# Designing a nanobody against a Nocardiopsis DUF4259 protein

The target is a DUF4259 domain-containing protein from an unclassified Nocardiopsis: MGTWGAGVFENDTAEDLLEALAPMDSGGRERLLVSVLAPAGSVDPAEALAGVALVAVGISGNPVFSGAEDHPGMENWFRRDSLVGICGIALRVLQVMENESHQYWNGWIDEDDKAEALVDVARMKSMLSGG

The starting nanobody, numbered sequentially along its chain: EVQLVESGGGLVEAGGSLRLSCVASGLTFSNYNMAWFRQVPGQEREFVSHISYRGRNKYYADSVKGRFTISRDNAKNAMYLQMNELKPDDTAVYYCAATSGSNPPRKYPENYDFWGQGTQVTVSS

In silico complex, binder last:
């Protein structure tokens, strides 16, 4: 197990995204979130998964993911109509990423960490589908 | 051109300590996850330790946990491995490796894009 954790926000890439979003106004946040999830803007699966988690948190109102406590109020960072408009894109990212044959899942150092990360993927899918 | 240069290897008695360094050039070091691997002749390269690009996540192979400590100094473009309580089984060539910071922590040599030339560590009984 790593020294931080393996949740969707518990990596350097996700924290870079959260740190960039926190000081922005709502318009800036929306533009960055869309770019993270769009095919042309996303070549980084860890960043894309963090973006999906933000959609899930915003739609559900529940910042359940470990590390969210460092950014209180993140469930209110985005307007709901904006999140509803991109929910389909977020679900498409999950459809790609839930497949364990995706290169992102290859060669993880710790199998328990990989399992924890996949639980977060399943949780995000449930949160977006139950929405 | 990307270069990773290891140093700090040598001969040490069992129970002793060594500190390895890896200095990087030709890349934006703060965007790369770094790892140490080791290799005994005739065997595959074995994962030793990994550190994320901001240094917040650190991973160790079970065989070295509690004895080895990975660290990095992004201002110096350097990664380090403090090796304590060395055992004869730690004898190997140690390699520095790098992969994009966007990748999760990984244990296979093919998961890493750039490699150093290695530094020999020999632990005598």
């Amino acid at each position: 197990m790593g020294t931080w954790g393996a949740g969707v926000f518990e990596n350097d890439t996700a924290e870079d995204l959260l740190e960039a979003l926190a000081p922005m106004d709502s318009g800036g946040r929306e533009r960055l979130l869309v770019s993270v999830l769009a095919p042309a803007g996303s070549v980084d699966p860890a960043e894309a998964l963090a973006g999906v988690a933000l959609v899930a948190v915003g739609i559900s109102g529940n910042p359940v993911f470990s590390g969210a406590e460092d950014h209180p109020g993140m469930e209110n960072w985005f307007r709901r109509d904006s999140l509803v408009g991109i929910c389909g894109i977020a679900l498409r990212v999950l459809q790609v990423m839930e497949n364990e044959s995706h290169q992102y899942w290859n060669g993880w150092i710790d199998e328990d960490d990989k399992a924890e990360a996949l639980v977060d993927v399943a949780r995000m899918k449930s949160m977006l589908s139950g929405g | 051109e990307v270069q990773l240069v290891e140093s700090g290897g040598g001969l040490v008695e069992a129970g002793g300590s060594l500190r390895l360094s890896c200095v990087a050039s030709g890349l934006t070091f703060s965007n790369y996850n770094m790892a140490w691997f080791r290799q005994v002749p005739g065997q595959e390269r074995e994962f030793v330790s990994h550190i994320s690009y901001r240094g917040r996540n650190k991973y160790y192979a079970d065989s070295v946990k509690g004895r080895f400590t990975i660290s990095r100094d992004n201002a110096k473009n350097a990664m380090y491995l403090q090796m304590n309580e060395l055992k004869p089984d730690d004898t190997a060539v140690y390699y520095c490796a790098a992969t994009s910071g966007s990748n999760p922590p990984r244990k296979y040599p093919e998961n890493y894009d750039f490699w150093g030339q290695g530094t020999q560590v020999t632990v005598s009984s």

Every structure and binding outcome here is a computed prediction, and nothing has been measured.

1. Is predicted binding preserved, improved or reduced following R54->H and N57->F? In the nanobody's CDR2, R54 forms salt bridges with target D16 and E19, while N57 hydrogen-bonds to the backbone of target W4 and E10. Greatly reduced. No reliable pose emerges, so the starting design remains the running best. Losing either the positive charge or the hydrogen-bonding amide could be responsible.

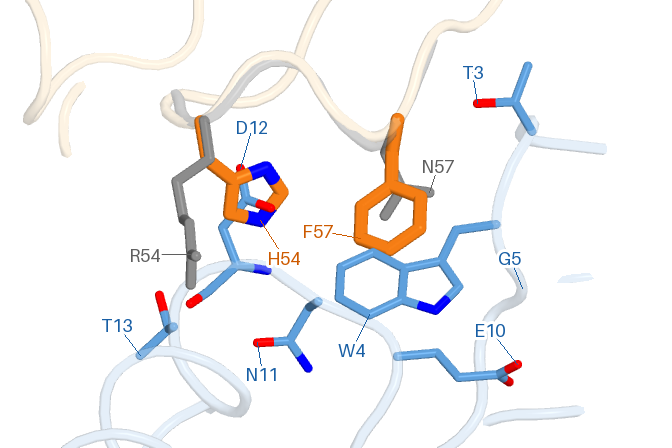
R54->H and N57->F overlaid on the earlier pose near target W4, E10 and D12, with old side chains gray, new ones orange and target residues blue. Dashes in these pictures mark polar contacts in a single prediction; the text goes by what most predictions agree on, which may be fewer bonds.

2. Going by the prediction, would I regret ordering R54->P with P104->A? R54 holds those two salt bridges, and P104, in CDR3, rests against target Y104 and W108. Probably; modelled binding gets much worse, and the pair is dropped. The nanobody cannot be placed with confidence. Proline removes both a charge and a backbone NH at position 54, a plausible cause, though the alanine may contribute.

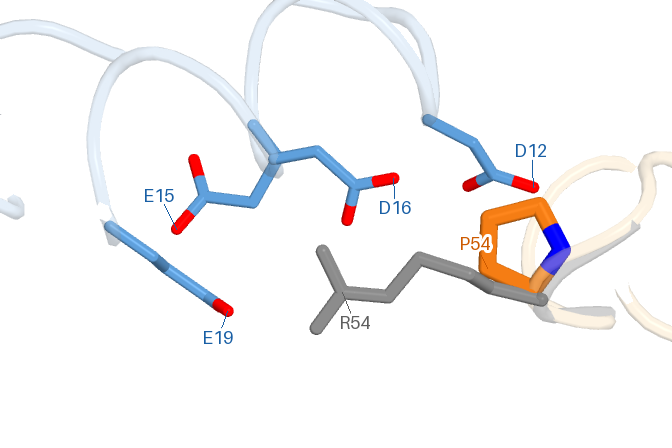
R54->P overlaid on the earlier pose beside target D12, E15, D16 and E19.

3. What is the expected affinity change for K58->T with P104->G? The backbone of CDR2's K58 hydrogen-bonds to target T3, and P104 touches target Y104 and W108. A large decrease, so neither replacement is kept. Without a dependable pose, there are no new contacts to explain it. Threonine keeps the same backbone groups, so any harm it does may be indirect.

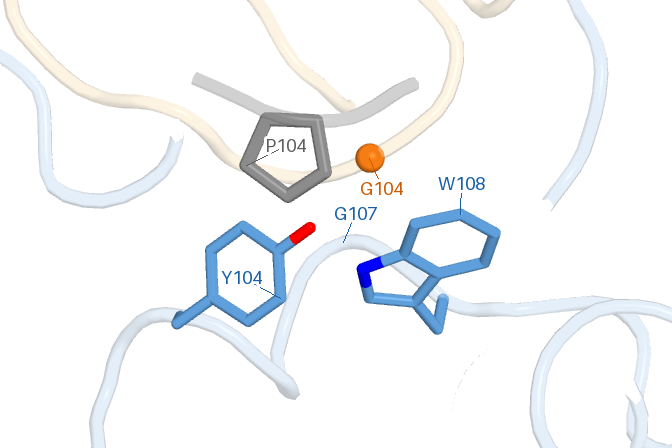
P104->G with target Y104, G107 and W108.

4. Could P104->G with Y108->L weaken the modelled interaction? P104 lies against the two target aromatics, and CDR3's Y108 against target G107. Yes, it likely weakens it severely, and the running best stands. The binding position is again uncertain. A more flexible backbone combined with the loss of an aromatic ring may unsettle CDR3, but the two effects cannot be separated.

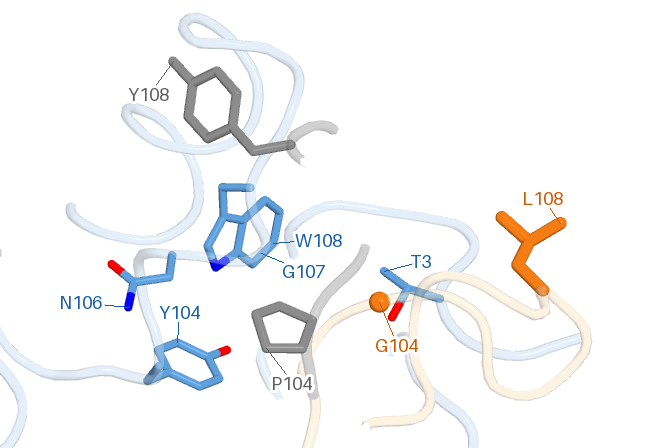
P104->G and Y108->L near target Y104, G107 and W108.

5. A basic question: what do P105->E and R106->I do to predicted affinity? In CDR3, P105 touches target I109 and shares a backbone hydrogen bond with it, while R106 hydrogen-bonds to the backbone of target Q103, Y104 and N106. They reduce it sharply and are discarded. No convincing complex forms. Isoleucine cannot supply arginine's side-chain hydrogen bonds, and glutamate may be unwelcome on an acidic target.

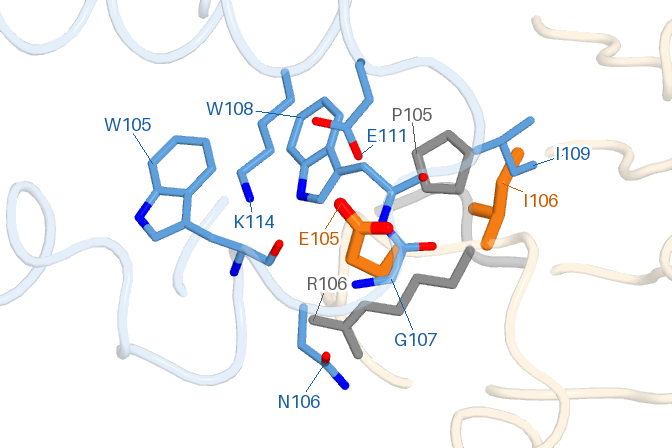
P105->E and R106->I overlaid on the earlier pose near target N106, G107, W108 and I109.

6. Does H50->G preserve, improve or reduce computed binding? H50, at the base of CDR2, sits against target I109. It improves it, making this variant the running best. G50 has no lasting target contact. Nanobody R106 gains packing against target W108 but loses its bond to Q103, while nanobody P104 and P105 stop packing against target Y104 and I109, respectively. These contacts do not explain the gain, though removing the ring may give CDR3 room to settle.

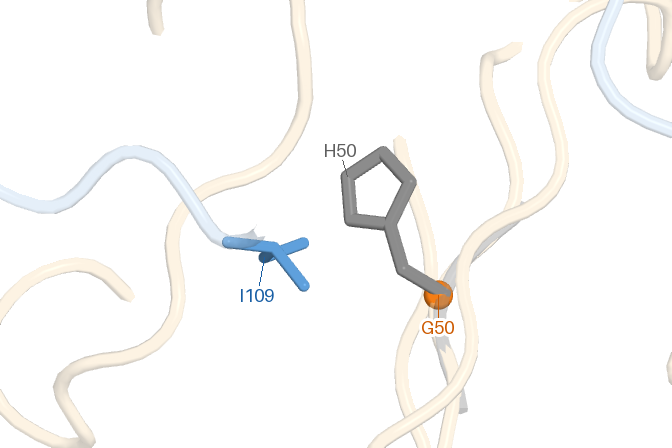
H50->G beside target I109.

7. Is R56->H something the prediction would make me regret ordering? In the running best, this CDR2 arginine leans on target W4 and forms a salt bridge with E15. Not really; modelled binding is about the same, and R56 stays. Histidine still touches target W4, adds a backbone hydrogen bond to it, and hydrogen-bonds to D12 and E15. Those bonds probably compensate for the salt bridge.

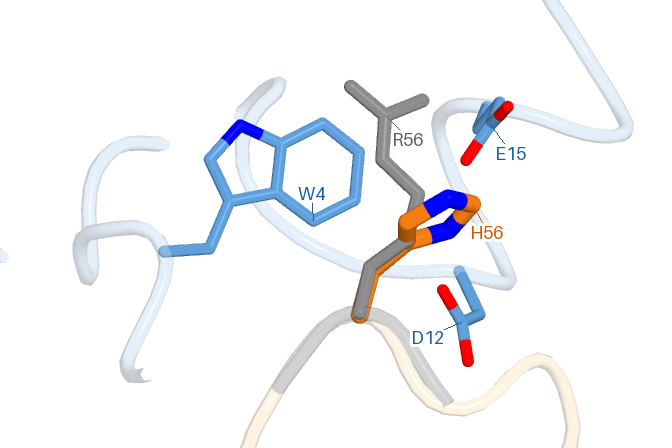
R56->H with target W4, D12 and E15.

8. How is affinity expected to change with Y53->H and P104->G? CDR2's Y53 hydrogen-bonds to target D12, T13 and D16, and P104 now touches only target W108. It increases, and both replacements enter the running best. H53 keeps bonds to target D12 and D16 and nestles against T13, while G104 makes no consistent contact. Nanobody R54 also gains packing against target D16, and N57 a bond to the backbone of W4. A smaller polar ring may suit this acidic patch, but neither replacement can be credited alone. Despite variants 3 and 4, glycine at 104 is tolerated in this setting.

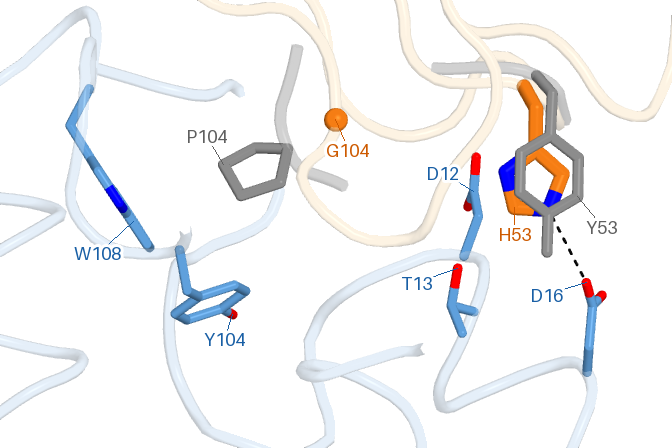
Y53->H and P104->G with target D12, T13, D16, Y104 and W108.

9. Might K107->G with N111->Q weaken predicted binding? In CDR3, K107 shares a backbone hydrogen bond with target G107 and touches G107 and I109, while N111 only grazes target N106 and G107. Unlikely; it should stay similar, and the running best is unchanged. The new glycine keeps the backbone bond but loses the packing, and Q111 hydrogen-bonds to the backbone of target N106. The gain may offset the loss, or both may be minor.

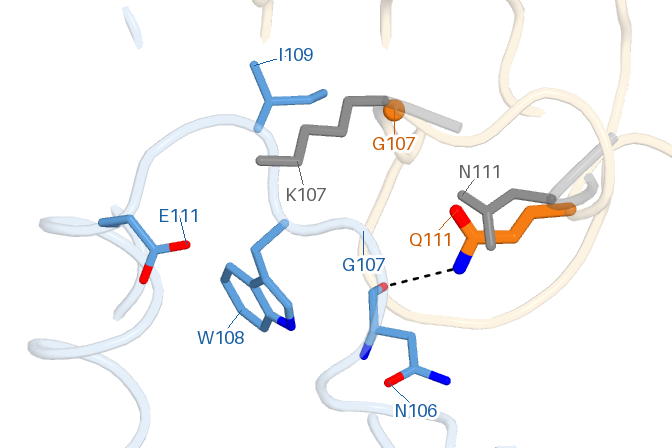
K107->G and N111->Q near target N106, G107 and I109.

10. What does R106->G do to modelled affinity? The nanobody's R106 hydrogen-bonds to the backbone of target Y104 and N106 and lies along G107 and W108. It cuts it heavily, so arginine stays. Glycine merely brushes target G107 and I109. Arginine's long chain and hydrogen-bond donors probably anchor CDR3 to this stretch.

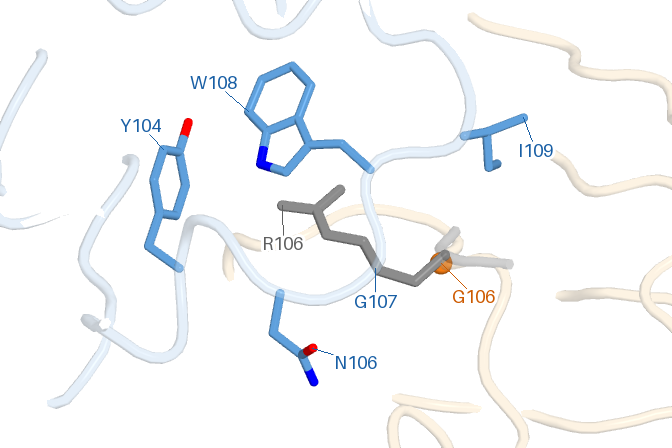
R106->G with target Y104, N106, G107, W108 and I109.

11. Is predicted binding preserved, improved or reduced following R106->S? The same arginine, with its bonds to target Y104 and N106, gives way to a small polar residue. Greatly reduced, and the variant is set aside. Serine touches target G107 and bonds to its backbone, but nanobody H53 loses contact with target T13, and N57 its bonds to W4 and E10. Polarity alone seems insufficient without arginine's reach and charge.

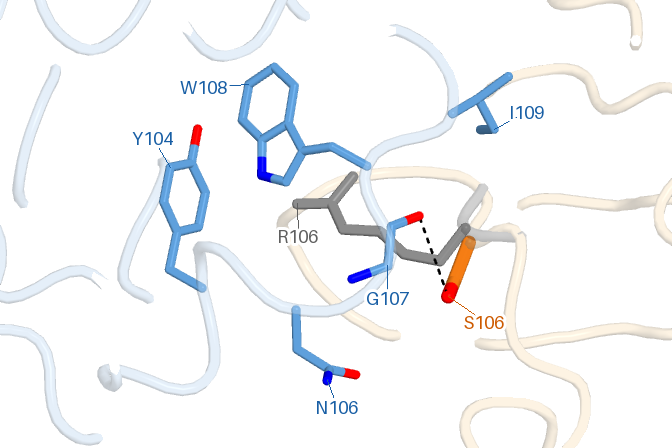
R106->S with target Y104, N106, G107, W108 and I109.

12. On the computed evidence, would I regret ordering S102->R with N111->H? CDR3's S102 hydrogen-bonds to target D44 and the backbone of A46, and N111 scarcely reaches target N106 and G107. No, predicted binding improves, and this becomes the running best. R102 forms salt bridges with target D44 and E47 and a backbone hydrogen bond to T13. H111 rests on target N106 and bonds to its backbone. Nanobody N103 gains contact with target P45, though H53 loses T13 and N57 its bond to W4. Charge pairing and a closer fit at 111 could both contribute.

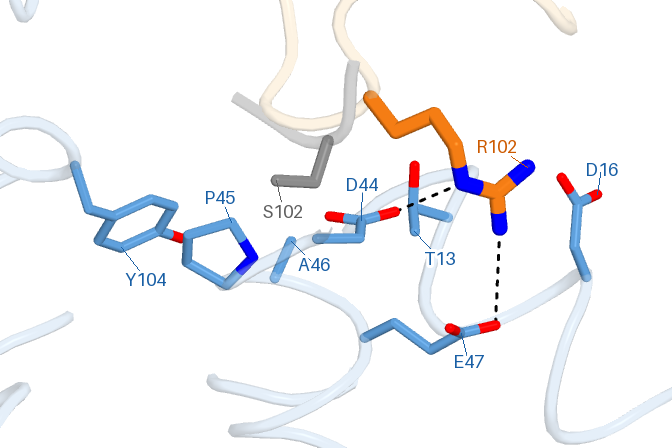
S102->R near target T13, D44, A46 and E47.

13. What affinity change is expected for R56->M with R102->G? R56 leans on target W4, and R102 pairs with target D44 and E47. None to speak of, so both arginines remain. M56 packs against target W4 and D12 and bonds through its backbone to T3, while G102 makes backbone bonds to T13 and D44. Nanobody N103 trades target P45 for N11 and W108, and N57 regains its bond to W4. These contacts may compensate, suggesting the salt bridges at 102 are dispensable here.

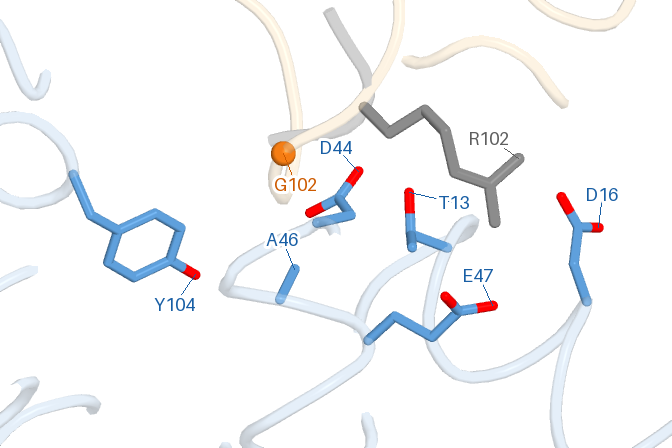
R102->G near target T13, D44 and E47.

14. Could G55->D weaken the computed interaction? G55, in CDR2, makes a backbone hydrogen bond to target D12. Yes, it likely weakens it, and glycine is retained. Aspartate keeps that bond, so the contacts do not explain the decline. It may repel target D12 or strain a turn that favors glycine.

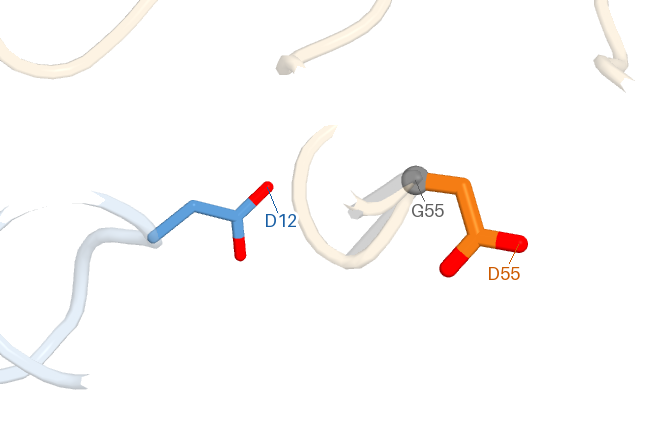
G55->D beside target D12.

15. What do R102->G and K107->R do to predicted affinity? R102 forms salt bridges with target D44 and E47, and K107 touches and shares a backbone bond with target G107. They reduce it greatly, and neither is adopted. The nanobody shifts, neither new residue holds a steady contact, and its N103 and Y108 lose target P45 and N106, respectively. Since G102 is tolerated in variant 13, the bulkier R107 or this particular combination may be responsible.

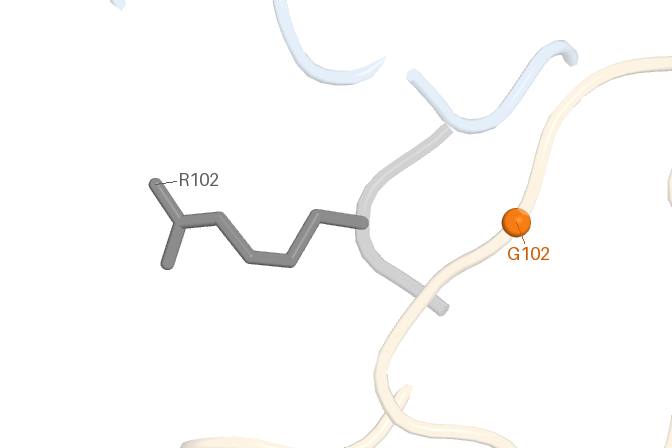
R102->G with the two designs superimposed and no target residue near enough to draw.

16. Does Y59->K preserve, improve or reduce modelled binding? CDR2's Y59 packs against target I109. It reduces it markedly, so tyrosine stays. The pose moves and lysine lands on target W4, while nanobody G55 loses its bond to target D12 and N57 its bonds to G5 and E10. The aromatic ring against a hydrophobic side chain probably helps position CDR2, a job that extra positive charge does not do.

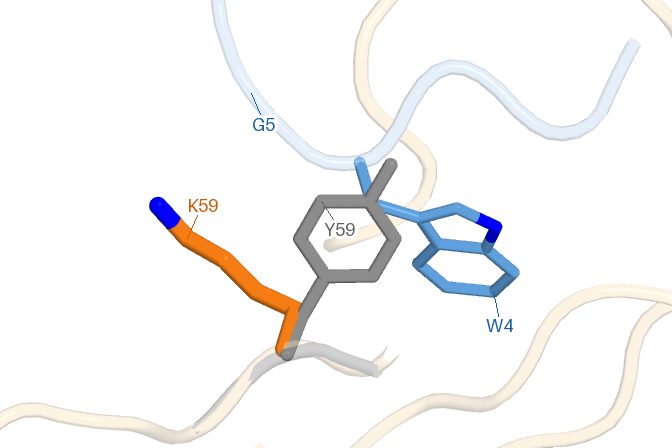
Y59->K with the two designs superimposed, near target W4 and G5.

17. Would the prediction make me regret ordering N103->F? CDR3's N103 touches target P45 and Y104 and hydrogen-bonds to the backbone of A46. Not really; computed binding is essentially unchanged, and N103 is kept. Phenylalanine contacts target P45, Q103 and Y104 but gives up the hydrogen bond, and nanobody R102 loses target T13. Broader packing appears to balance those losses.

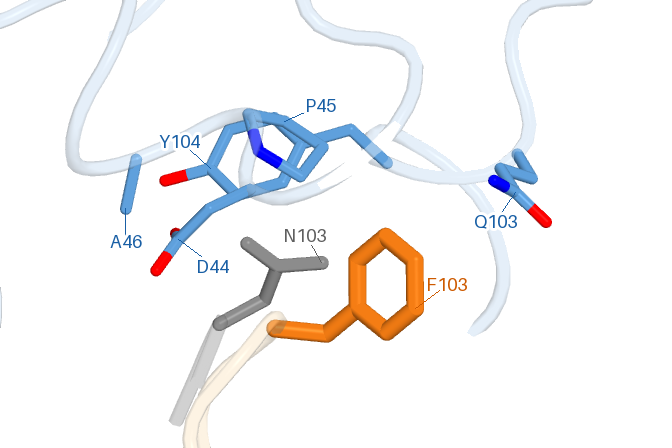
N103->F near target P45, A46, Q103 and Y104.

18. What is the expected affinity change for R54->L? R54 lies against target D12, E15 and D16, with salt bridges to D16 and E19. A decrease, so arginine remains. Leucine keeps only the packing and backbone bond with target D12. Nanobody R56 gains a salt bridge to D12, but S52 loses its packing there and H53 its backbone bond. This acidic helix seems to prefer a positive partner, consistent with variants 1 and 2.

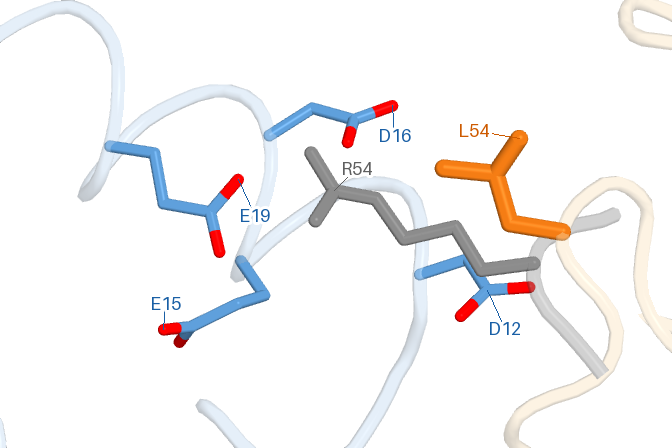
R54->L with target D12, E15, D16 and E19.

The best design overall is variant 12, which carries H50->G, Y53->H, S102->R, P104->G and N111->H. It has a confidently modelled interface and is predicted to bind far better than the start.

Its sequence is: EVQLVESGGGLVEAGGSLRLSCVASGLTFSNYNMAWFRQVPGQEREFVSGISHRGRNKYYADSVKGRFTISRDNAKNAMYLQMNELKPDDTAVYYCAATSGRNGPRKYPEHYDFWGQGTQVTVSS

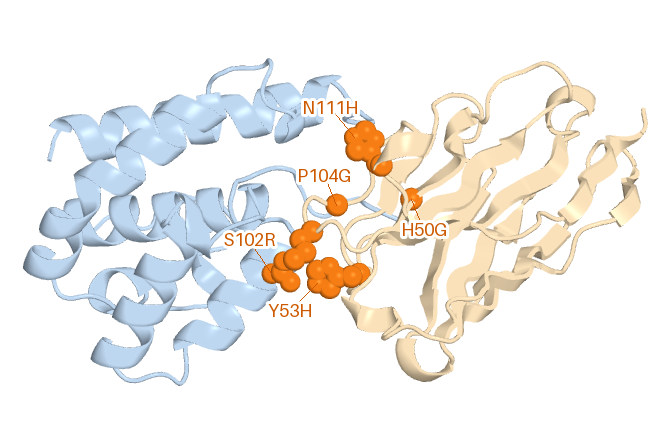
The final complex, with the target pale blue, the nanobody pale orange and side chains that differ from the start as orange spheres.

The predictions favor a binder that meets the target's acidic helix and its Y104 to I109 stretch together. In CDR2, that means arginine at 54 for target D16 and E19, polar S52 and H53 for D12 and D16, and glycine at 55. Nanobody N57 and K58 bond to the target's N-terminal segment, and aromatic F47 and Y59 cover target I109, with glycine preferred to histidine at 50. In CDR3, the clearest need is the long, positive R106, which bonds to the target backbone and lies against W108. R102 and H111 are favored as a pair, while positions 56 and 103 tolerate some variety.

The predictions argue against shortening R106, removing the charge at 54, putting an acid at 55 or trading Y59 for lysine. They also caution against adding positive charge indiscriminately, and against judging G102 or G104 apart from the replacements that accompany it.